Researcher: The target is a DUF4939 domain-containing protein from Ustilago sp. UG-2017a: MAPPNHSERIESLEDQEPEAFTGERGHLEPFLAQVDVFLWLNPGRFINDSDQILWLSTLLRGVAHQWFYPHLSAVNPPAWLTDYPLFINQLRVCHRPKDTGSMETIGS

The starting antibody Fv, its heavy (HC) and light (LC) chains each numbered sequentially, is: VH: EVQLVESGGGLMRPGGSLKLSCAASGFTFSDYLMSWVRQTPEKRLEWVAYIQYDGGNKYYADTEKGRFTISRDNAKNTLYLQLSSLKIEDTAMYYCVRSRKDSMGFDYWGQGTSVTVSS VL: DIKMTQSPSSMYASLGERVTFTCKASQDVDDFVSWFQQRPGKSPKTLIYRASTLEDGVPSRFSGSGSGQDYSLTISSLEYEDMGVYFCLQNFYLPFTFGGGTKLELK

Predicted starting complex, target first:
Amino acid sequence: MAPPNHSERIESLEDQEPEAFTGERGHLEPFLAQVDVFLWLNPGRFINDSDQILWLSTLLRGVAHQWFYPHLSAVNPPAWLTDYPLFINQLRVCHRPKDTGSMETIGS
Amino acid sequence: EVQLVESGGGLMRPGGSLKLSCAASGFTFSDYLMSWVRQTPEKRLEWVAYIQYDGGNKYYADTEKGRFTISRDNAKNTLYLQLSSLKIEDTAMYYCVRSRKDSMGFDYWGQGTSVTVSS
Amino acid sequence: DIKMTQSPSSMYASLGERVTFTCKASQDVDDFVSWFQQRPGKSPKTLIYRASTLEDGVPSRFSGSGSGQDYSLTISSLEYEDMGVYFCLQNFYLPFTFGGGTKLELK
């Protein structure tokens, strides 16, 4: 049995939403690991990928929030707002630990 | 090898309805985002819609909103496009297109099915 | 919507020539640009995705380049089977939009 049923979840696990991601270097992959655990424990929580992306966006702070927020109000929104795997890839591309040549990172 | 075969096109009057089908083979259909793209008689290409691999999210070009419905049946490896309230400007060759997993870009195109709307 | 501008609508070239197609986006599309070839009477075929990556099975004489708003497709040495219409697409913003195409004709 992969995820626990609701009645068997320990109360301490119910408070295990991922901590916010501020855009700080080296902290993205630990953040995403926490996101993966949360999603595994809460299957069916989100109706679709856009809903899941919007939820994750509530955990973005600092430069990560500043990167994300303008896309929500764009007249022509990015396609990755509609596909969770592509969104995660964009988050990784834009917040990688490699700081030198950051413009080149965005273009790949 | 990857194959996409469209069918269901035809000659229609304005206001009519038509359902296009695309039979997919040579890949795990349920793993891929799928799109419809049309080519007008003037040879312009227009993206029409895409659908996520599980059928959960559907996205349409604004001009087709409310008149067209994209759907898929993963058990039958088939993509569909329901065309309703057809207009003369819907006359086009309709292509079934597979999206790449890593970029949503198009990697394989079907041969197309022709829709002609005339009075 | 993002406008993808291809100009001119047609060009002439001789076998063996280097040919370059251009495509300009109305705003930065983050290298989410693809190139397609449509031979007469055929469906489009993907050549390039992500601005510069060759699709599997596409001859190495094709290459893509560009960034931001300006993108190019190059045929290093034109062959007879390369005649047709070439389209660009941006797929960074919804809706996805194509250029108007450039027809390549033999001189």

Modeller: Every structure and outcome here comes from prediction, with nothing measured in a lab.

Researcher: What happens with HC N57→L and LC D30→Y?

Modeller: Predicted affinity decreases. HC N57, in CDR-H2, hydrogen-bonds to target N48 and rests against it, while LC D30, in CDR-L1, only grazes target Q90. The variant has no reliable pose. Leucine's side chain cannot make that hydrogen bond, a plausible cost, but either substitution could be responsible. The starting design remains the template.

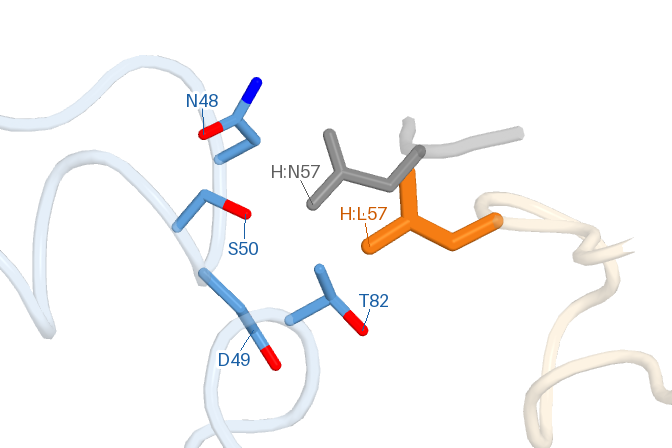
HC N57→L near target N48, D49, S50 and T82, with the old side chain gray, the new one orange and target residues blue. Dashes in these pictures mark polar contacts in a single prediction; only those that persist from model to model count as bonds in the text.

Researcher: And HC Y53→R with LC D30→E?

Modeller: The modelled interface improves, and this becomes the template. In CDR-H2, Y53 only brushes target D49, D83 and P85, whereas arginine forms a salt bridge with D83. LC E30 has no lasting target contact. A positive charge beside two aspartates is the likelier explanation, though the step does not separate the substitutions.

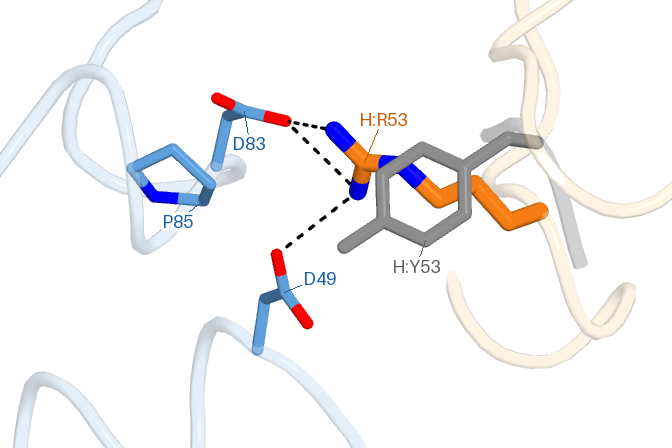
HC Y53→R with target D49, D83 and P85.

Researcher: How about HC D102→S and LC N91→R?

Modeller: That is computed to be strongly unfavorable, with no dependable placement on the target. HC D102, in CDR-H3, has only a glancing contact with target L86, as LC N91, in CDR-L3, does with target A79. A long, charged arginine may fit poorly there, but such faint contacts do not explain the size of the drop.

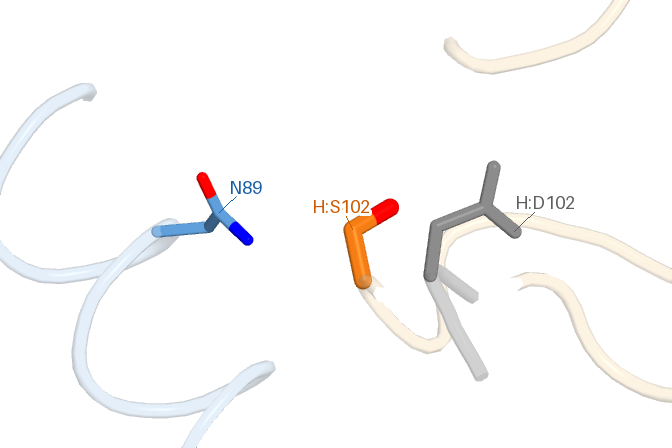
HC D102→S with target N89.

Researcher: What of HC S103→H together with LC L94→V?

Modeller: The pair is inferior by the score, and its pose is uncertain. HC S103 just reaches target L86. LC L94, in CDR-L3, does much more: its backbone hydrogen-bonds to target N76 and to the backbone of target P77, and it packs against target A79. The shorter valine may fit less well, although the bulkier histidine could also contribute.

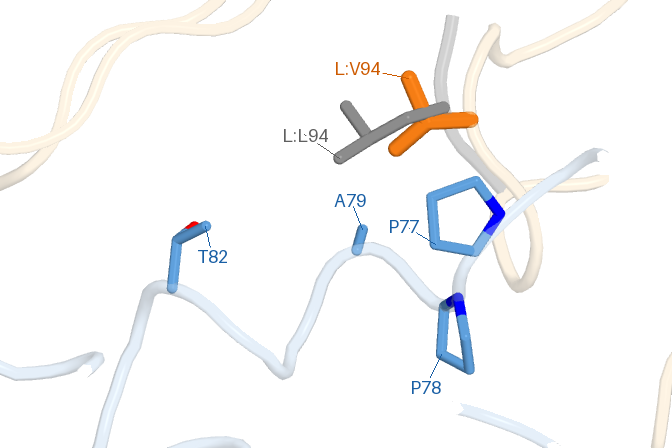
LC L94→V with target P77, P78, A79 and T82.

Researcher: Suppose the substitutions are LC R50→Q and LC F96→N.

Modeller: The variant is far less likely to bind, by the model, which cannot place it reliably. R50, in CDR-L2, skims target N89, while F96, in CDR-L3, lies against target A79. Replacing that ring with a small polar amide probably removes a nonpolar partner for the alanine, but the lost charge at LC 50 is a possible cause too.

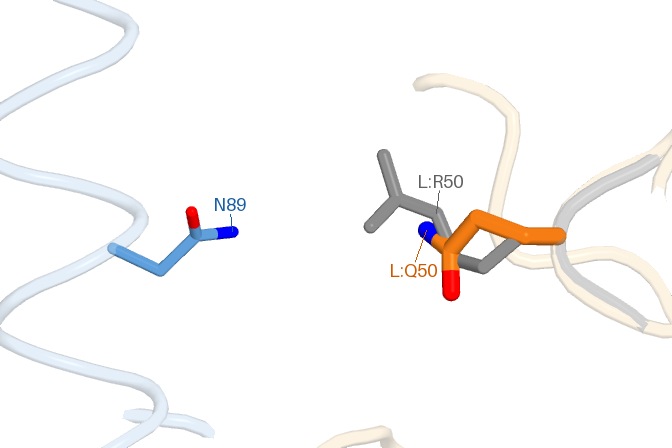
LC R50→Q, overlaid on the template's pose, with target N89.

Researcher: What does HC K101→P do alone?

Modeller: Predicted affinity is essentially unchanged. Neither lysine nor proline at this CDR-H3 position keeps a contact with the target, so the loop seems to tolerate the more rigid residue. HC N57 regains a hydrogen bond to target N48, without apparent benefit. The template keeps its lysine.

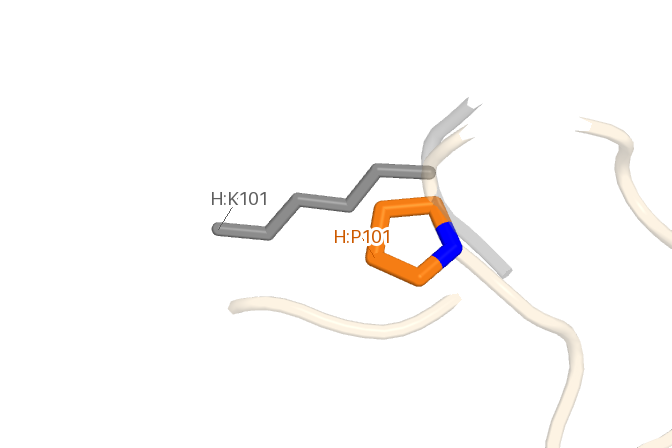
HC K101→P, with no target residue near enough to draw.

Researcher: And HC Y59→D with LC Y93→Q?

Modeller: The modelled interface deteriorates sharply, leaving no trustworthy pose. HC Y59, in CDR-H2, has no steady target contact in this template, but LC Y93, in CDR-L3, packs against target N76 and P78. Aromatic rings pair well with proline, so losing that surface may matter, though the new charge at HC 59 cannot be ruled out.

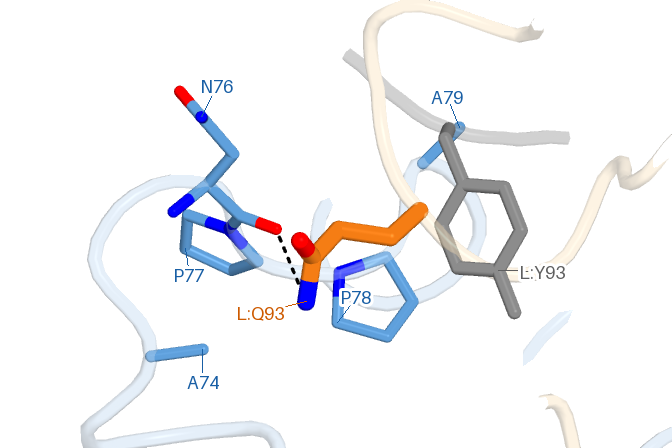
LC Y93→Q with target A74, N76, P77, P78 and A79.

Researcher: How does LC F92→L fare by itself?

Modeller: It is computed to be unfavorable. F92, in CDR-L3, packs against target P78 and W80 and shares a backbone-to-backbone hydrogen bond with target A79. Leucine keeps that bond and the W80 contact but loses P78. Nearby, LC F32 shifts from target L86 to W80, and hydrogen bonds appear from LC E30 to target H71 and from the HC D102 backbone to target N89. These evidently do not make up for the missing ring.

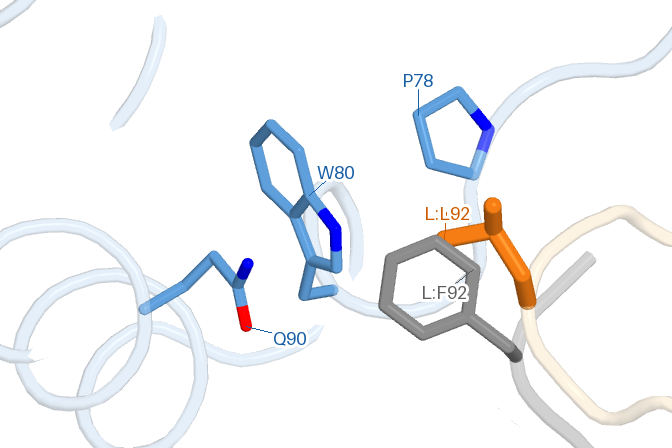
LC F92→L with target P78, W80 and Q90.

Researcher: What about HC M104→H and LC F92→V?

Modeller: Predicted affinity decreases steeply, and no convincing pose emerges. HC M104, in CDR-H3, lies against target A79 and L86, nonpolar residues that should suit flexible methionine better than polar histidine. Valine offers much less surface than LC F92 for target P78 and W80. Both substitutions could be costly.

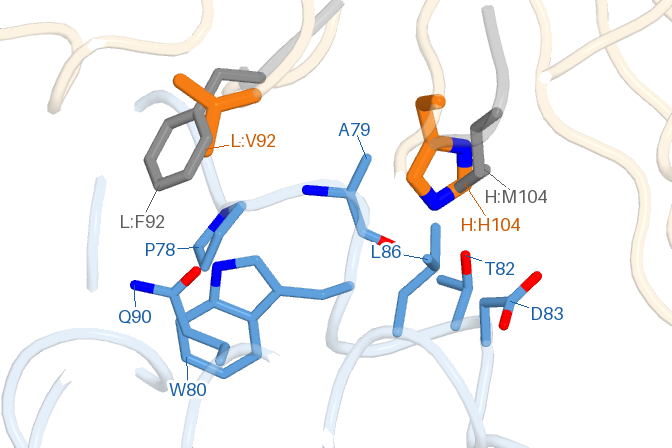
HC M104→H and LC F92→V with target P78, A79, W80, T82, D83, L86 and Q90.

Researcher: And LC L94→S alone?

Modeller: It is far inferior by the score, with the pose left unresolved. Here the loss belongs to one substitution. Serine could in principle make the same backbone hydrogen bonds to target N76 and P77, so I infer that leucine's side chain matters, covering target A79 and perhaps holding the loop in position for those bonds.

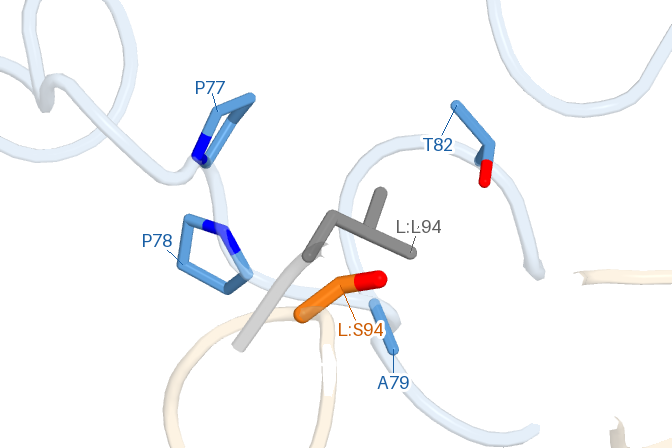
LC L94→S with target P77, P78, A79 and T82.

Researcher: What does LC F92→M give?

Modeller: By the model, this variant is less likely to bind, and its placement is unreliable. Methionine is nonpolar and fairly large, but lacks the flat ring that meets target P78 and W80. Together with the leucine result, this suggests that hydrophobicity alone is not enough.

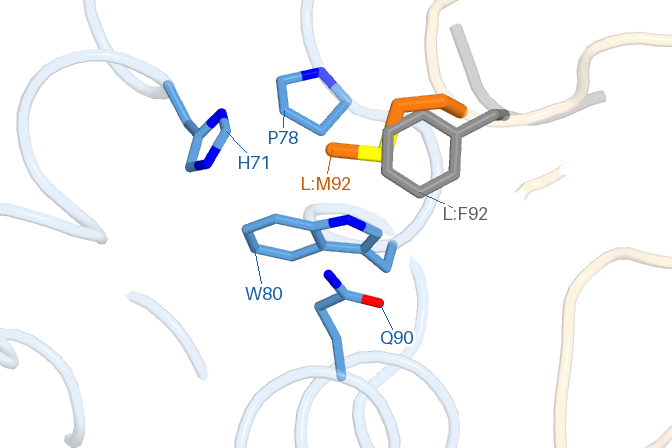
LC F92→M with target H71, P78, W80 and Q90.

Researcher: How about HC N57→D with LC N91→T?

Modeller: Predicted affinity increases, so both enter the template. HC N57 only rests against target N48 in the outgoing template. Aspartate keeps that packing and hydrogen-bonds to target N48 and S50, as suits a good acceptor. LC T91 grazes target A79 just as asparagine does, and LC F92 loses its packing on target P78. The new bonds point to HC D57, though neither substitution is isolated.

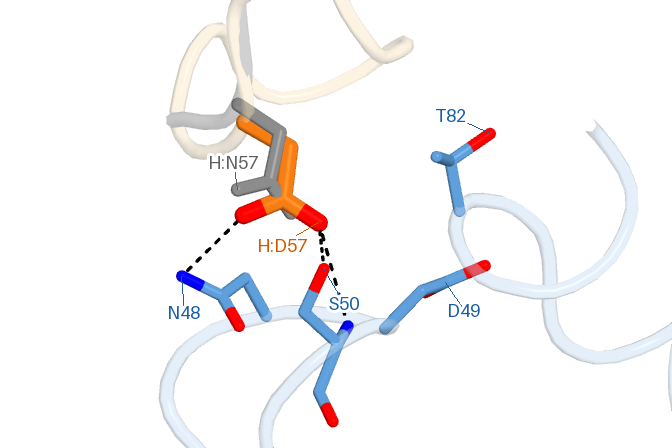
HC N57→D with target N48, D49, S50 and T82.

Researcher: And LC E30→D with LC F92→P?

Modeller: The pair is computed to be highly unfavorable and has no settled pose. E30 makes no stable target contact, and aspartate merely restores the starting residue. Proline is the likelier cause: it removes the ring against target W80 and constrains the backbone that hydrogen-bonds to target A79.

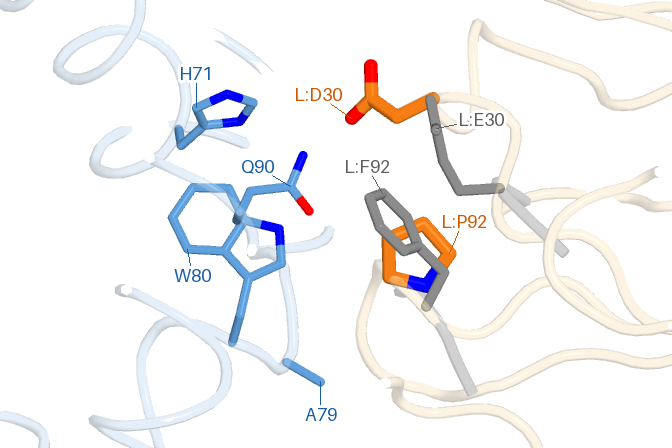
LC F92→P and LC E30→D with target H71, A79, W80 and Q90.

Researcher: What follows from HC D57→P and LC L94→I?

Modeller: The modelled interface deteriorates. Proline still touches target N48 but gives up the hydrogen bonds to target N48 and S50, and HC Y59 also loses a bond to S50. LC I94 keeps all of leucine's contacts with target N76, P77 and A79. That points toward the lost polar bonds, although isoleucine's different branching may carry a cost.

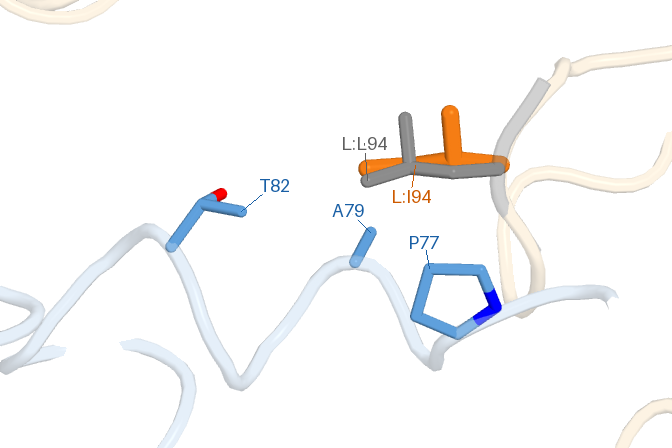
LC L94→I with target P77, A79 and T82.

Researcher: What about HC S103→R with LC F92→L?

Modeller: Predicted affinity decreases greatly, and the model finds no credible pose. Leucine again removes the ring beside target W80, which was unfavorable alone in an earlier template. The larger drop here suggests that arginine adds a penalty, perhaps by crowding a spot where serine just reaches target L86, but the templates differ.

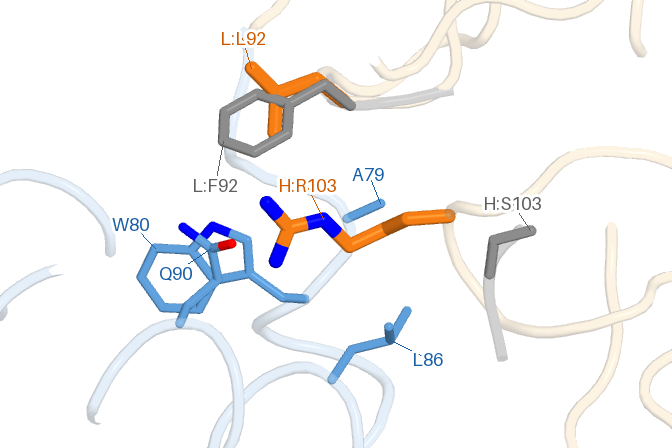
LC F92→L and HC S103→R, overlaid on the template's pose, with target A79, W80, L86 and Q90.

Researcher: And HC Y59→I alone?

Modeller: It is superior by the score and becomes the template. Y59 now hydrogen-bonds to target S50 and packs against target T82, and isoleucine keeps only the packing. HC D57 gives up its hydrogen bond to target N48, but gains one to the backbone of target D49, plus contact with T82. A smaller nonpolar neighbor may let the aspartate settle closer.

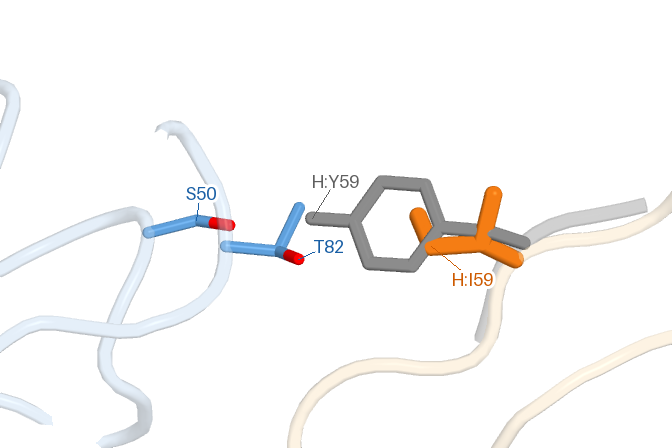
HC Y59→I with target S50 and T82.

Researcher: Which design is best overall?

Modeller: That one, carrying HC Y53→R, N57→D and Y59→I with LC D30→E and N91→T. It is far superior to the start by the score, though the predicted interface is only moderately confident. Its sequence is: VH: EVQLVESGGGLMRPGGSLKLSCAASGFTFSDYLMSWVRQTPEKRLEWVAYIQRDGGDKIYADTEKGRFTISRDNAKNTLYLQLSSLKIEDTAMYYCVRSRKDSMGFDYWGQGTSVTVSS VL: DIKMTQSPSSMYASLGERVTFTCKASQDVEDFVSWFQQRPGKSPKTLIYRASTLEDGVPSRFSGSGSGQDYSLTISSLEYEDMGVYFCLQTFYLPFTFGGGTKLELK

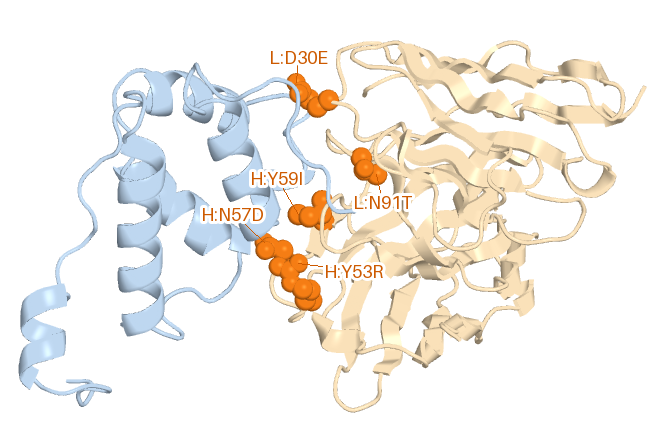
The final complex, with the target pale blue, the binder pale orange and side chains that differ from the start as orange spheres.

Researcher: What does this target want from a binder?

Modeller: The predictions favor a polar CDR-H2 beside a largely nonpolar CDR-L3. In CDR-H2, they favor a positive charge at HC 53, bridging target D49 and D83, and a small acceptor at HC 57, bonding to the backbone of target D49 and to S50, though each arrived with a second substitution. Target T82 takes packing from HC I59 and hydrogen bonds from HC Y50 and Q52.

Along target N76 to W80, they favor an aromatic ring at LC 92 and leucine at LC 94, both also making backbone hydrogen bonds. These two have the clearest support from single substitutions. Paired steps suggest keeping LC Y93 against target P78, LC F96 against target A79, and HC M104 against target A79 and L86.

The predictions disfavor losing the ring at LC 92 or putting small polar residues into this nonpolar patch. Less certainly, they argue against nonpolar residues at HC 57 and bulky ones at HC 103 or LC 91.